# Designing a nanobody against a Streptomyces anti-sigma factor

Target, the anti-sigma factor or possibly one domain of it: AAEVALVLTDDVLADERAAECEIAHVLAAPDARASSRKDARGRGIGVVASRARGRAVVSVTGLGRPPKGRAHQLWVTRAGGAPRSLGLLDGETPVVAGGLTPRAGSLSVTIEPDGGSTQPTTRPVVQLALESVGFGE

Starting nanobody, numbered sequentially along its chain: QVQLVESGGGLVQPGGSLRLSCVDSRSTLRIFLANWYRQAPGKERELVAALFEGGTPLYADSVKGRFTISRDNAKNTVYLQMRDLKPEDTAVYYCNLFLDSETGPAPWGQGTQVTVSS

Backbone model:
Amino acid sequence: AAEVALVLTDDVLADERAAECEIAHVLAAPDARASSRKDARGRGIGVVASRARGRAVVSVTGLGRPPKGRAHQLWVTRAGGAPRSLGLLDGETPVVAGGLTPRAGSLSVTIEPDGGSTQPTTRPVVQLALESVGFGE
Amino acid sequence: QVQLVESGGGLVQPGGSLRLSCVDSRSTLRIFLANWYRQAPGKERELVAALFEGGTPLYADSVKGRFTISRDNAKNTVYLQMRDLKPEDTAVYYCNLFLDSETGPAPWGQGTQVTVSS
Repeated sequence: AAEVALVLTDDVLADERAAECEIAHVLAAPDARASSRKDARGRGIGVVASRARGRAVVSVTGLGRPPKGRAHQLWVTRAGGAPRSLGLLDGETPVVAGGLTPRAGSLSVTIEPDGGSTQPTTRPVVQLALESVGFGE
Repeated sequence: QVQLVESGGGLVQPGGSLRLSCVDSRSTLRIFLANWYRQAPGKERELVAALFEGGTPLYADSVKGRFTISRDNAKNTVYLQMRDLKPEDTAVYYCNLFLDSETGPAPWGQGTQVTVSS
């Protein structure tokens, strides 16, 4: 029991440090670019992205809690391609997006069933074009 | 030439407090992201705190509960309030700002030295 608990604790700490490192590297990248958008209702989405590193840090704010039984899900969509999930939002905690190619075109958030979806099932509540931060071939 | 200017560092005893400030004279544009890094001798620069406009602040685990990042958009200034300082907090502290309509971060400033020693 103690050995199992220590292993699980170590795994969790390693994951947190990897995420912290990834955020720090993106925010400090020499080619980092930032863009944001806020609608009249105060719902915002912003990004700091490094094209050279293929990574971004995404901030989504002002959405409040999702409706009961639903979740906010973040997506990246390349030009001419299907959306790819970047995961479910956890409050306003920034999301690290990796594996971005120069063809990455936009970010969007949708409201999905609890646990998320494999593809968006609703219209975006916020979205942001990535060409302003050096993507979208 | 436009620069970020950090200030407020100094020598304090363990358990003490300091408030760092960061001013960007380049622009009156809204700050989308403000962050603080630190670099101790012989170590790589590490992220200490980050604050997106409208978002919840992020903190490194080593400073969580002791440091608070904040900003005053009217003064175009970002702060790092440091409490319960420890010798391992000794470092040069740097700020970094991203404006919501600009590309690229500002060049790093000279930083401000924080030394925690009895």

All structures here are computer models, and all binding outcomes are predicted from them rather than measured.

## Design 1: threonine in place of Leu99, phenylalanine in place of Asp100

In the binder's CDR3, Leu99 grazes target Ala34, and Asp100 grazes target Ala34, Ser35 and Ser36. What do these replacements do?

Result: The modelled interaction is about the same, so the starting design remains the running best. Phe100 lies against target Ser36, Arg37 and Lys38, while Thr99 brushes target Ser36. Losses elsewhere may offset the added contact.

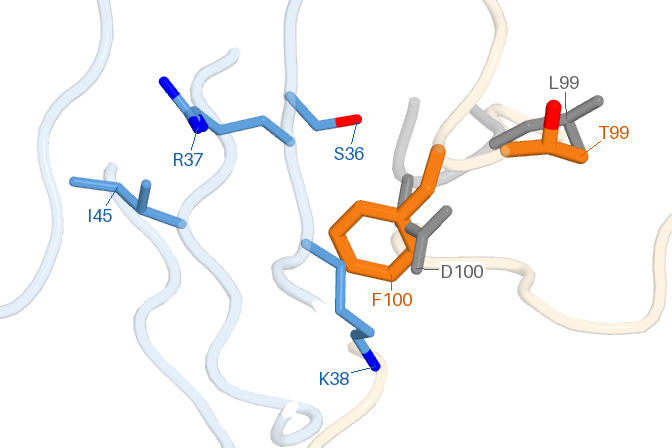
Phe100 and Thr99 near target Ser36, Arg37, Lys38 and Ile45, with old side chains gray, new ones orange and target residues blue. In every panel, a dashed line is a polar contact in that particular model; the discussion ignores those that don't recur across predictions.

## Design 2: serine in place of Phe52, phenylalanine in place of Leu58

In CDR2, Phe52 rests on target Val57, Ser59 and Pro94, and Leu58 meets target Ile23. Can the ring move between these positions?

Result: The modelled interaction gets much weaker, and the binder cannot be placed reliably. Serine is probably too small and polar to cover this largely nonpolar patch, though either replacement could contribute.

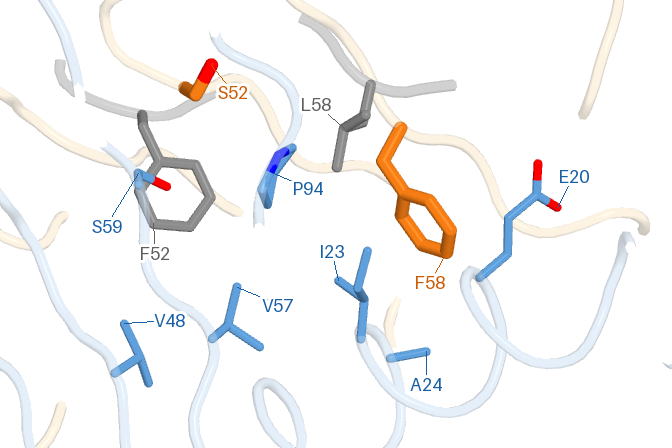
Ser52 and Phe58 with target residues including Ile23, Val57 and Pro94.

## Design 3: serine in place of Glu53, asparagine in place of Ser101

Glu53 in CDR2 only brushes target Lys38 and Thr61, and Ser101 in CDR3 has no lasting contact. How does this pair fare?

Result: The modelled interaction gets stronger, making this the running best. The pose shifts, and Asn101 hydrogen-bonds to the target's Lys38 backbone. The backbones of binder Asn101 and Leu99 also bond to target Ser36, while Ser53 makes little contact. Better anchoring along this target strand may explain the gain, although neither replacement is isolated.

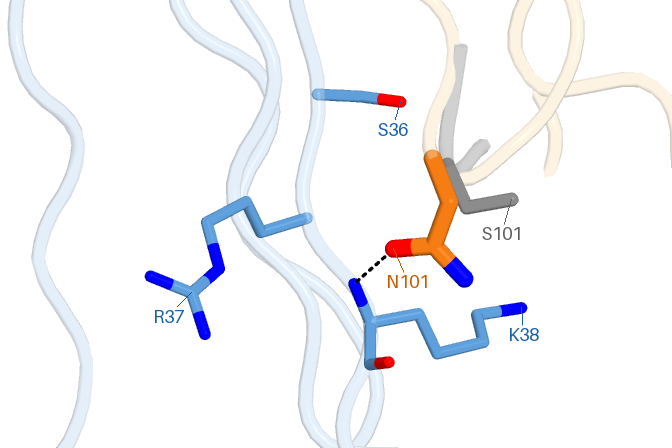
Asn101 beside target Ser36, Arg37 and Lys38, with the old binder overlaid on the new pose.

## Design 4: phenylalanine in place of Leu58

Leu58 now lies against Glu20 and Ile23 of a target helix. What does a ring do here alone?

Result: Little changes in the modelled interaction, and design 3 stays the running best. Phe58 keeps the contact with target Glu20 but loses Ile23. This tolerance suggests that removing Phe52 was the main problem in design 2.

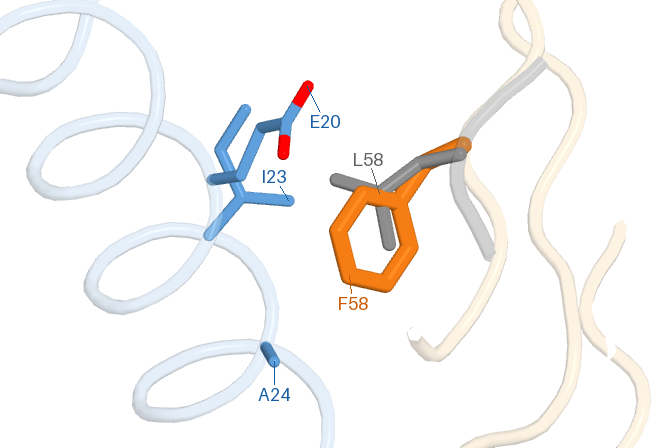
Phe58 beside target Glu20, Ile23 and Ala24.

## Design 5: tryptophan in place of Phe32

Phe32 in CDR1 sits against target Ser36, Gly46 and Ser59. Is there room for a larger ring?

Result: Tryptophan makes the modelled interaction stronger and joins the running best. Trp32 keeps those contacts and also reaches target Val47 and Val48. Glycine and serine leave space on the target's strands, which the broader ring probably fills while burying nonpolar surface.

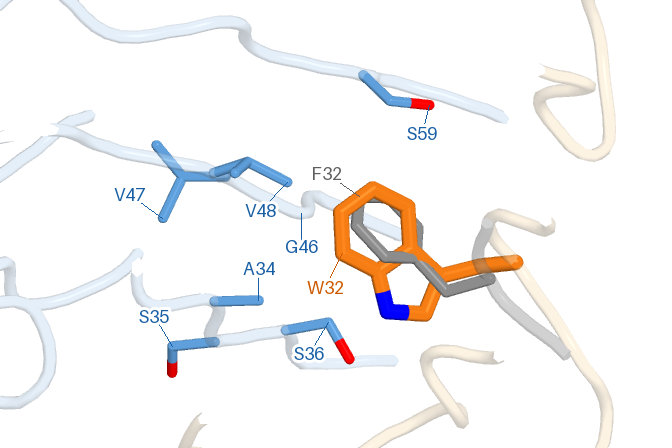
Trp32 with target residues including Ser36, Gly46, Val47, Val48 and Ser59.

## Design 6: glycine in place of Asn101, serine in place of Thr103

Asn101 touches target Arg37 and hydrogen-bonds to target Ser36 and Lys38. Thr103 bonds to target Ser35 and touches target Ser132. What happens when both shrink?

Result: The modelled interaction holds roughly steady, leaving design 5 the running best. Gly101 retains the backbone bond to target Ser36, and Ser103 still bonds to target Ser35. The other contacts disappear, so they seem dispensable.

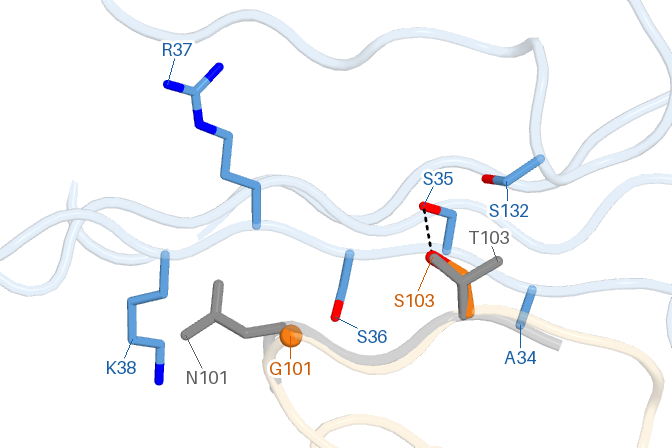
Gly101 and Ser103 with target Ala34 through Lys38, and Ser132.

## Design 7: serine in place of Pro105

Pro105 in CDR3 skims target Ala32 and Arg33. Does its rigid ring matter?

Result: There is no clear change in the modelled interaction. Ser105 makes the same light contacts, although binder Leu99 loses its bond to target Ser36. Proline's rigidity appears unnecessary here.

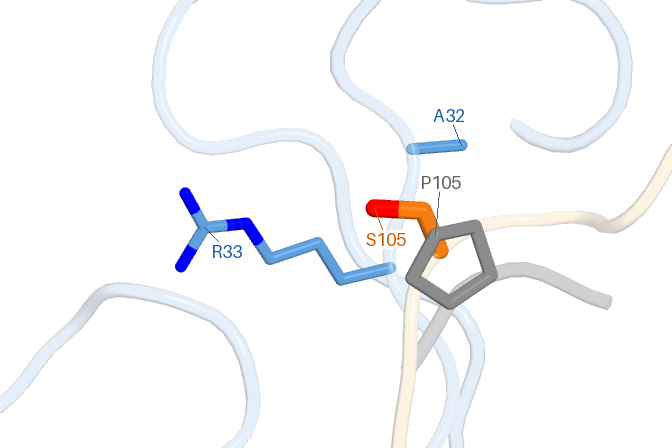
Ser105 beside target Ala32 and Arg33.

## Design 8: tyrosine in place of Leu33, proline in place of Phe52, serine in place of Asp100

Leu33 in CDR1 grazes target Leu27 and Val48. Phe52 covers target Ile23, Val57, Ser59 and Pro94, and Asp100 forms a salt bridge with target Lys38. What follows from changing all three?

Result: The modelled interaction becomes far weaker, with no dependable placement of the binder. Losing the Phe52 ring is again a suspect, but so are the missing charge pair and possible crowding by Tyr33.

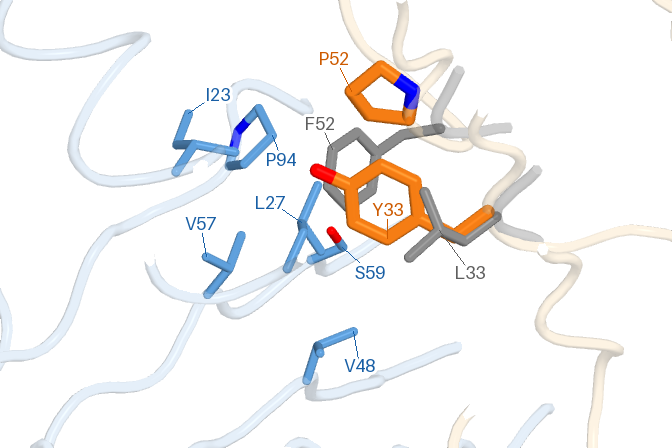
Pro52 and Tyr33 with target residues including Leu27, Val48, Val57 and Pro94.

## Design 9: histidine in place of Ser53, tyrosine in place of Asp100, glutamine in place of Gly104

Ser53 brushes target Thr61, Asp100 pairs with target Lys38, and Gly104 bonds backbone to backbone with target Ala34. How do larger side chains fare?

Result: The modelled interaction gets weaker. His53 rests on target Thr61, while Tyr100 bonds to that residue and touches target Ser36, Arg37, Lys38 and Gly44. However, the salt bridge is gone, Gln104 loses steady contact, and binder Glu102 and Thr103 lose hydrogen bonds to the strand. Loosening CDR3 probably outweighs the added packing.

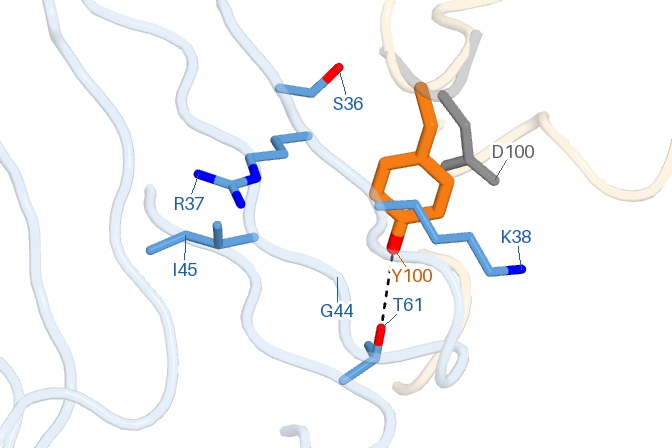
Tyr100 with target residues including Ser36, Lys38, Gly44 and Thr61.

## Design 10: glycine in place of Arg30, isoleucine in place of Leu33, glutamine in place of Phe52

Arg30 in CDR1 sits near the like-charged target Lys38, Leu33 skims target Leu27 and Val48, and Phe52 covers the patch around target Val57. What is the combined effect?

Result: A much weaker modelled interaction follows, and the pose is uncertain. Any relief from repulsion is evidently insufficient. Polar glutamine may be a poor substitute for the ring, though the other replacements could share responsibility.

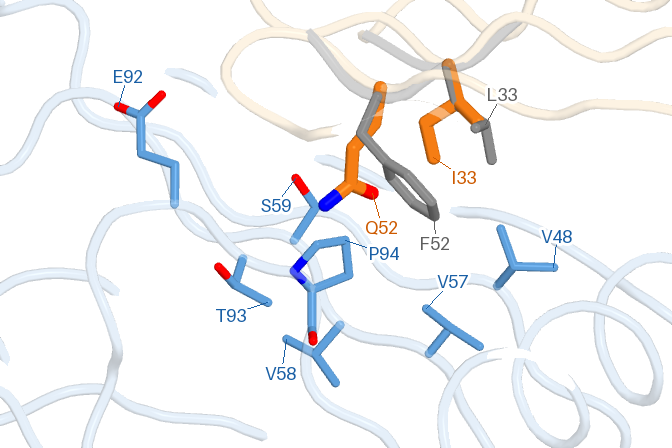
Gln52 and Ile33, overlaid on the earlier pose, with target residues including Val48, Val57 and Pro94.

## Design 11: leucine in place of Ala106

Ala106 in CDR3 has no steady contact with the target. What does a longer side chain do?

Result: The modelled interaction stays about level, so design 5 is still the running best. Leu106 reaches target Ala32, but binder Asn101 stops resting on target Lys38, perhaps cancelling a small gain.

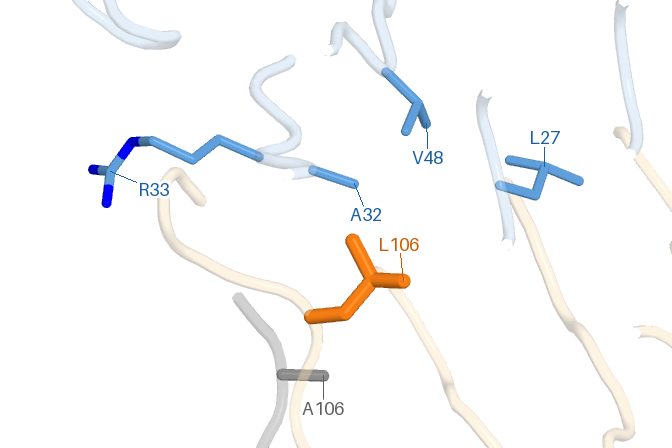
Leu106 with target Leu27, Ala32, Arg33 and Val48.

## Design 12: asparagine in place of Thr103

Thr103 hydrogen-bonds to target Ser35 and touches target Ser132. Can an amide stand in for its hydroxyl?

Result: The modelled interaction is essentially unchanged. Asn103 preserves both that bond and that contact. As with serine, a small polar side chain seems sufficient.

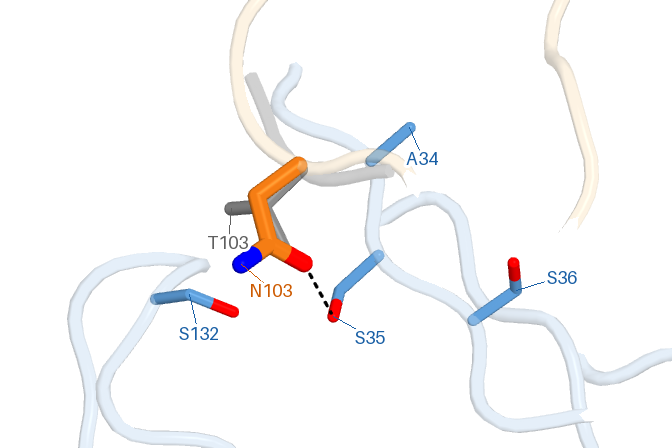
Asn103 with target Ala34, Ser35, Ser36 and Ser132.

## Design 13: isoleucine in place of Leu33, proline in place of Gly104

Leu33 lightly touches target Leu27 and Val48, while Gly104 bonds to the target's Ala34 backbone. What do a branched residue and a rigid one do here?

Result: The modelled interaction gets far weaker. The pose shifts, Ile33 only grazes target Val48, and Pro104 only grazes target Arg33. Proline has no backbone NH to donate and restricts the loop's shape, which plausibly breaks the strand pairing. Ile33 may also contribute.

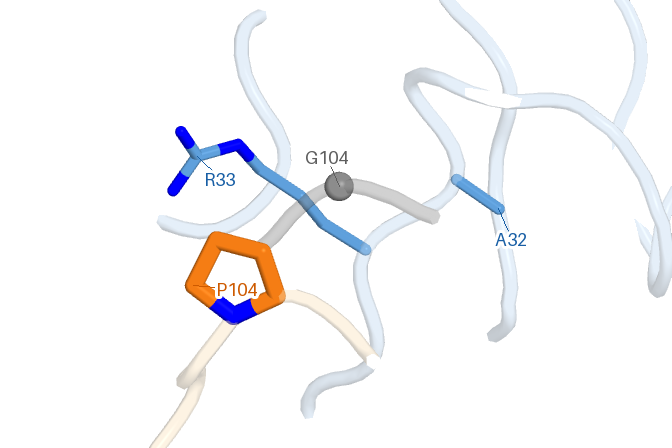
Pro104 near target Ala32 and Arg33, with the old binder overlaid on the new pose.

## Design 14: asparagine in place of Leu99, threonine in place of Glu102, leucine in place of Ala106

Leu99 and Glu102 both bond through their backbones to target Ser36, while Ala106 makes no lasting contact. How does this reworked CDR3 fare?

Result: The modelled interaction gets stronger, and this becomes the running best. Asn99 and Thr102 keep the backbone bonds, Thr102 also touches target Ala34, and Leu106 meets target Ala32. Binder Asp100 takes over from Asn101 in bonding to target Ser36, and CDR2 reaches target Glu92. Leu106 alone made little difference, so the gain probably involves the other replacements. Threonine's preference for extended strands may help.

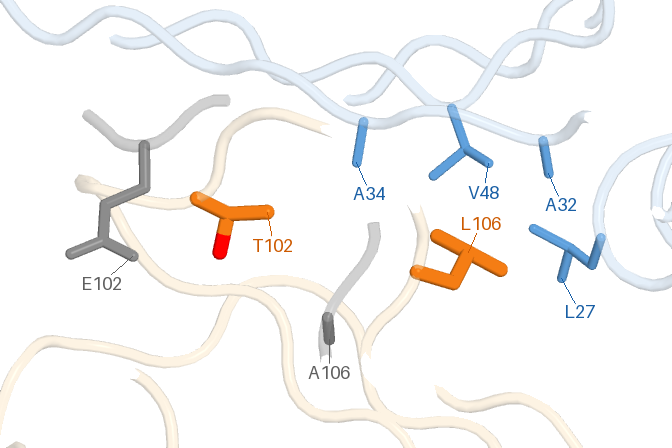
Thr102 and Leu106 with target Leu27, Ala32, Ala34 and Val48.

## Design 15: lysine in place of Asn101

Asn101 now only brushes target Ser36. Does a positive charge matter here?

Result: The modelled interaction remains much as it was, and design 14 stays the running best. Lys101 makes the same faint contact, suggesting a tolerant position. The CDR2 contacts with target Glu92 vanish without evident cost.

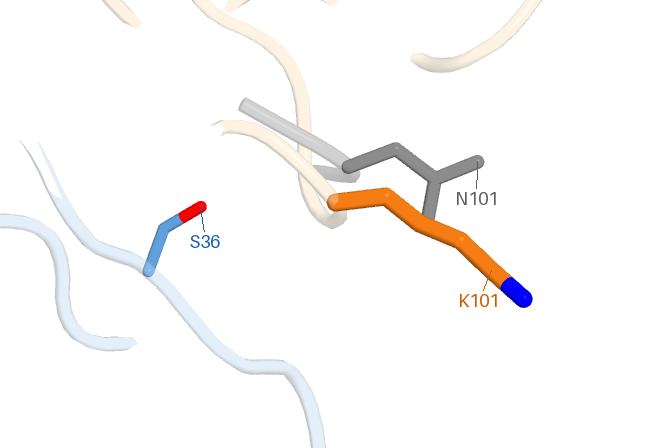
Lys101 beside target Ser36.

## Design 16: asparagine in place of Arg30, leucine in place of Gly54

Arg30 lies near target Lys38 and now hydrogen-bonds to target Thr61. Gly54 in CDR2 bonds backbone to backbone with target Glu92. What do these replacements bring?

Result: The modelled interaction is much weaker. Asn30 merely brushes target Lys38, Leu54 leans on target Glu92, and both hydrogen bonds are lost. Design 15 tolerated losing the bond to target Glu92, so the cause may instead be removing Arg30, or straining a turn that needs glycine.

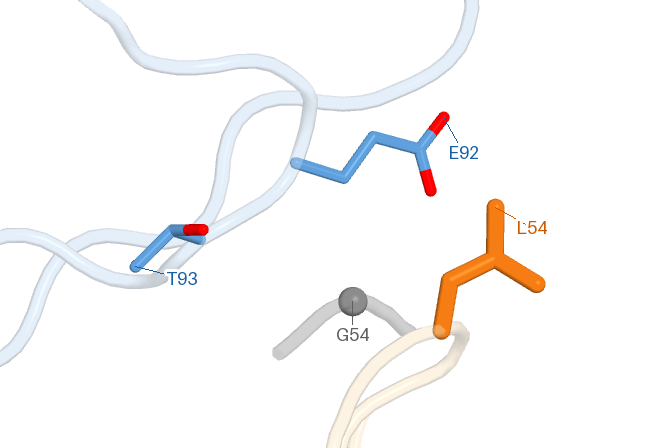
Leu54 beside target Glu92 and Thr93.

## What this target wants from a binder

Design 14 is the overall best, with a confidently modelled interface and a far stronger predicted interaction than the start. It carries Trp32, Ser53, Asn99, Asn101, Thr102 and Leu106.

Final sequence: QVQLVESGGGLVQPGGSLRLSCVDSRSTLRIWLANWYRQAPGKERELVAALFSGGTPLYADSVKGRFTISRDNAKNTVYLQMRDLKPEDTAVYYCNLFNDNTTGPLPWGQGTQVTVSS

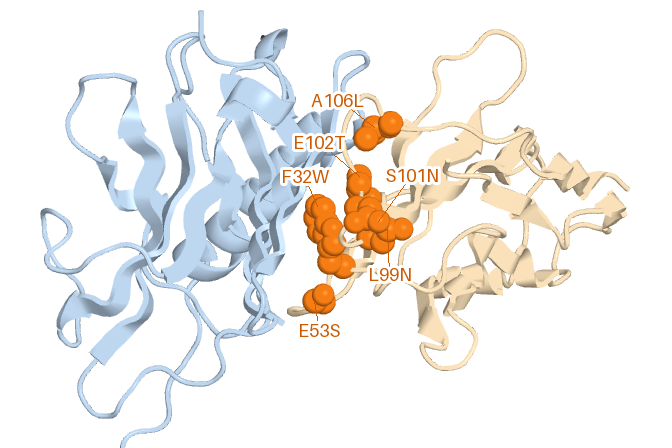
The final complex, with the target pale blue, the binder pale orange and side chains changed from the start as orange spheres.

The predictions favor large aromatic side chains on the target's strands: binder Trp32 over target Gly46 and Val47, and binder Phe52 on target Val57 and Pro94. Binder Phe98, never varied, covers target Ala34 and Val48. Against the target's helix sit binder Leu58 and the likewise untested framework residues Tyr37, Leu47 and Lys64, the last pairing with target Glu20.

They also favor a CDR3 whose backbone bonds to target Ala34 and Ser36, with glycine at binder position 104, threonine at 102 and aspartate at 100 facing target Lys38. Binder position 103 accepts small polar residues, while 58, 101, 105 and 106 tolerate the alternatives tried.

The predictions argue against removing the ring at binder position 52 or putting glutamine or proline at 104, and counsel caution with binder Arg30, Leu33 and Gly54. These warnings all come from combined replacements, so individual blame remains uncertain.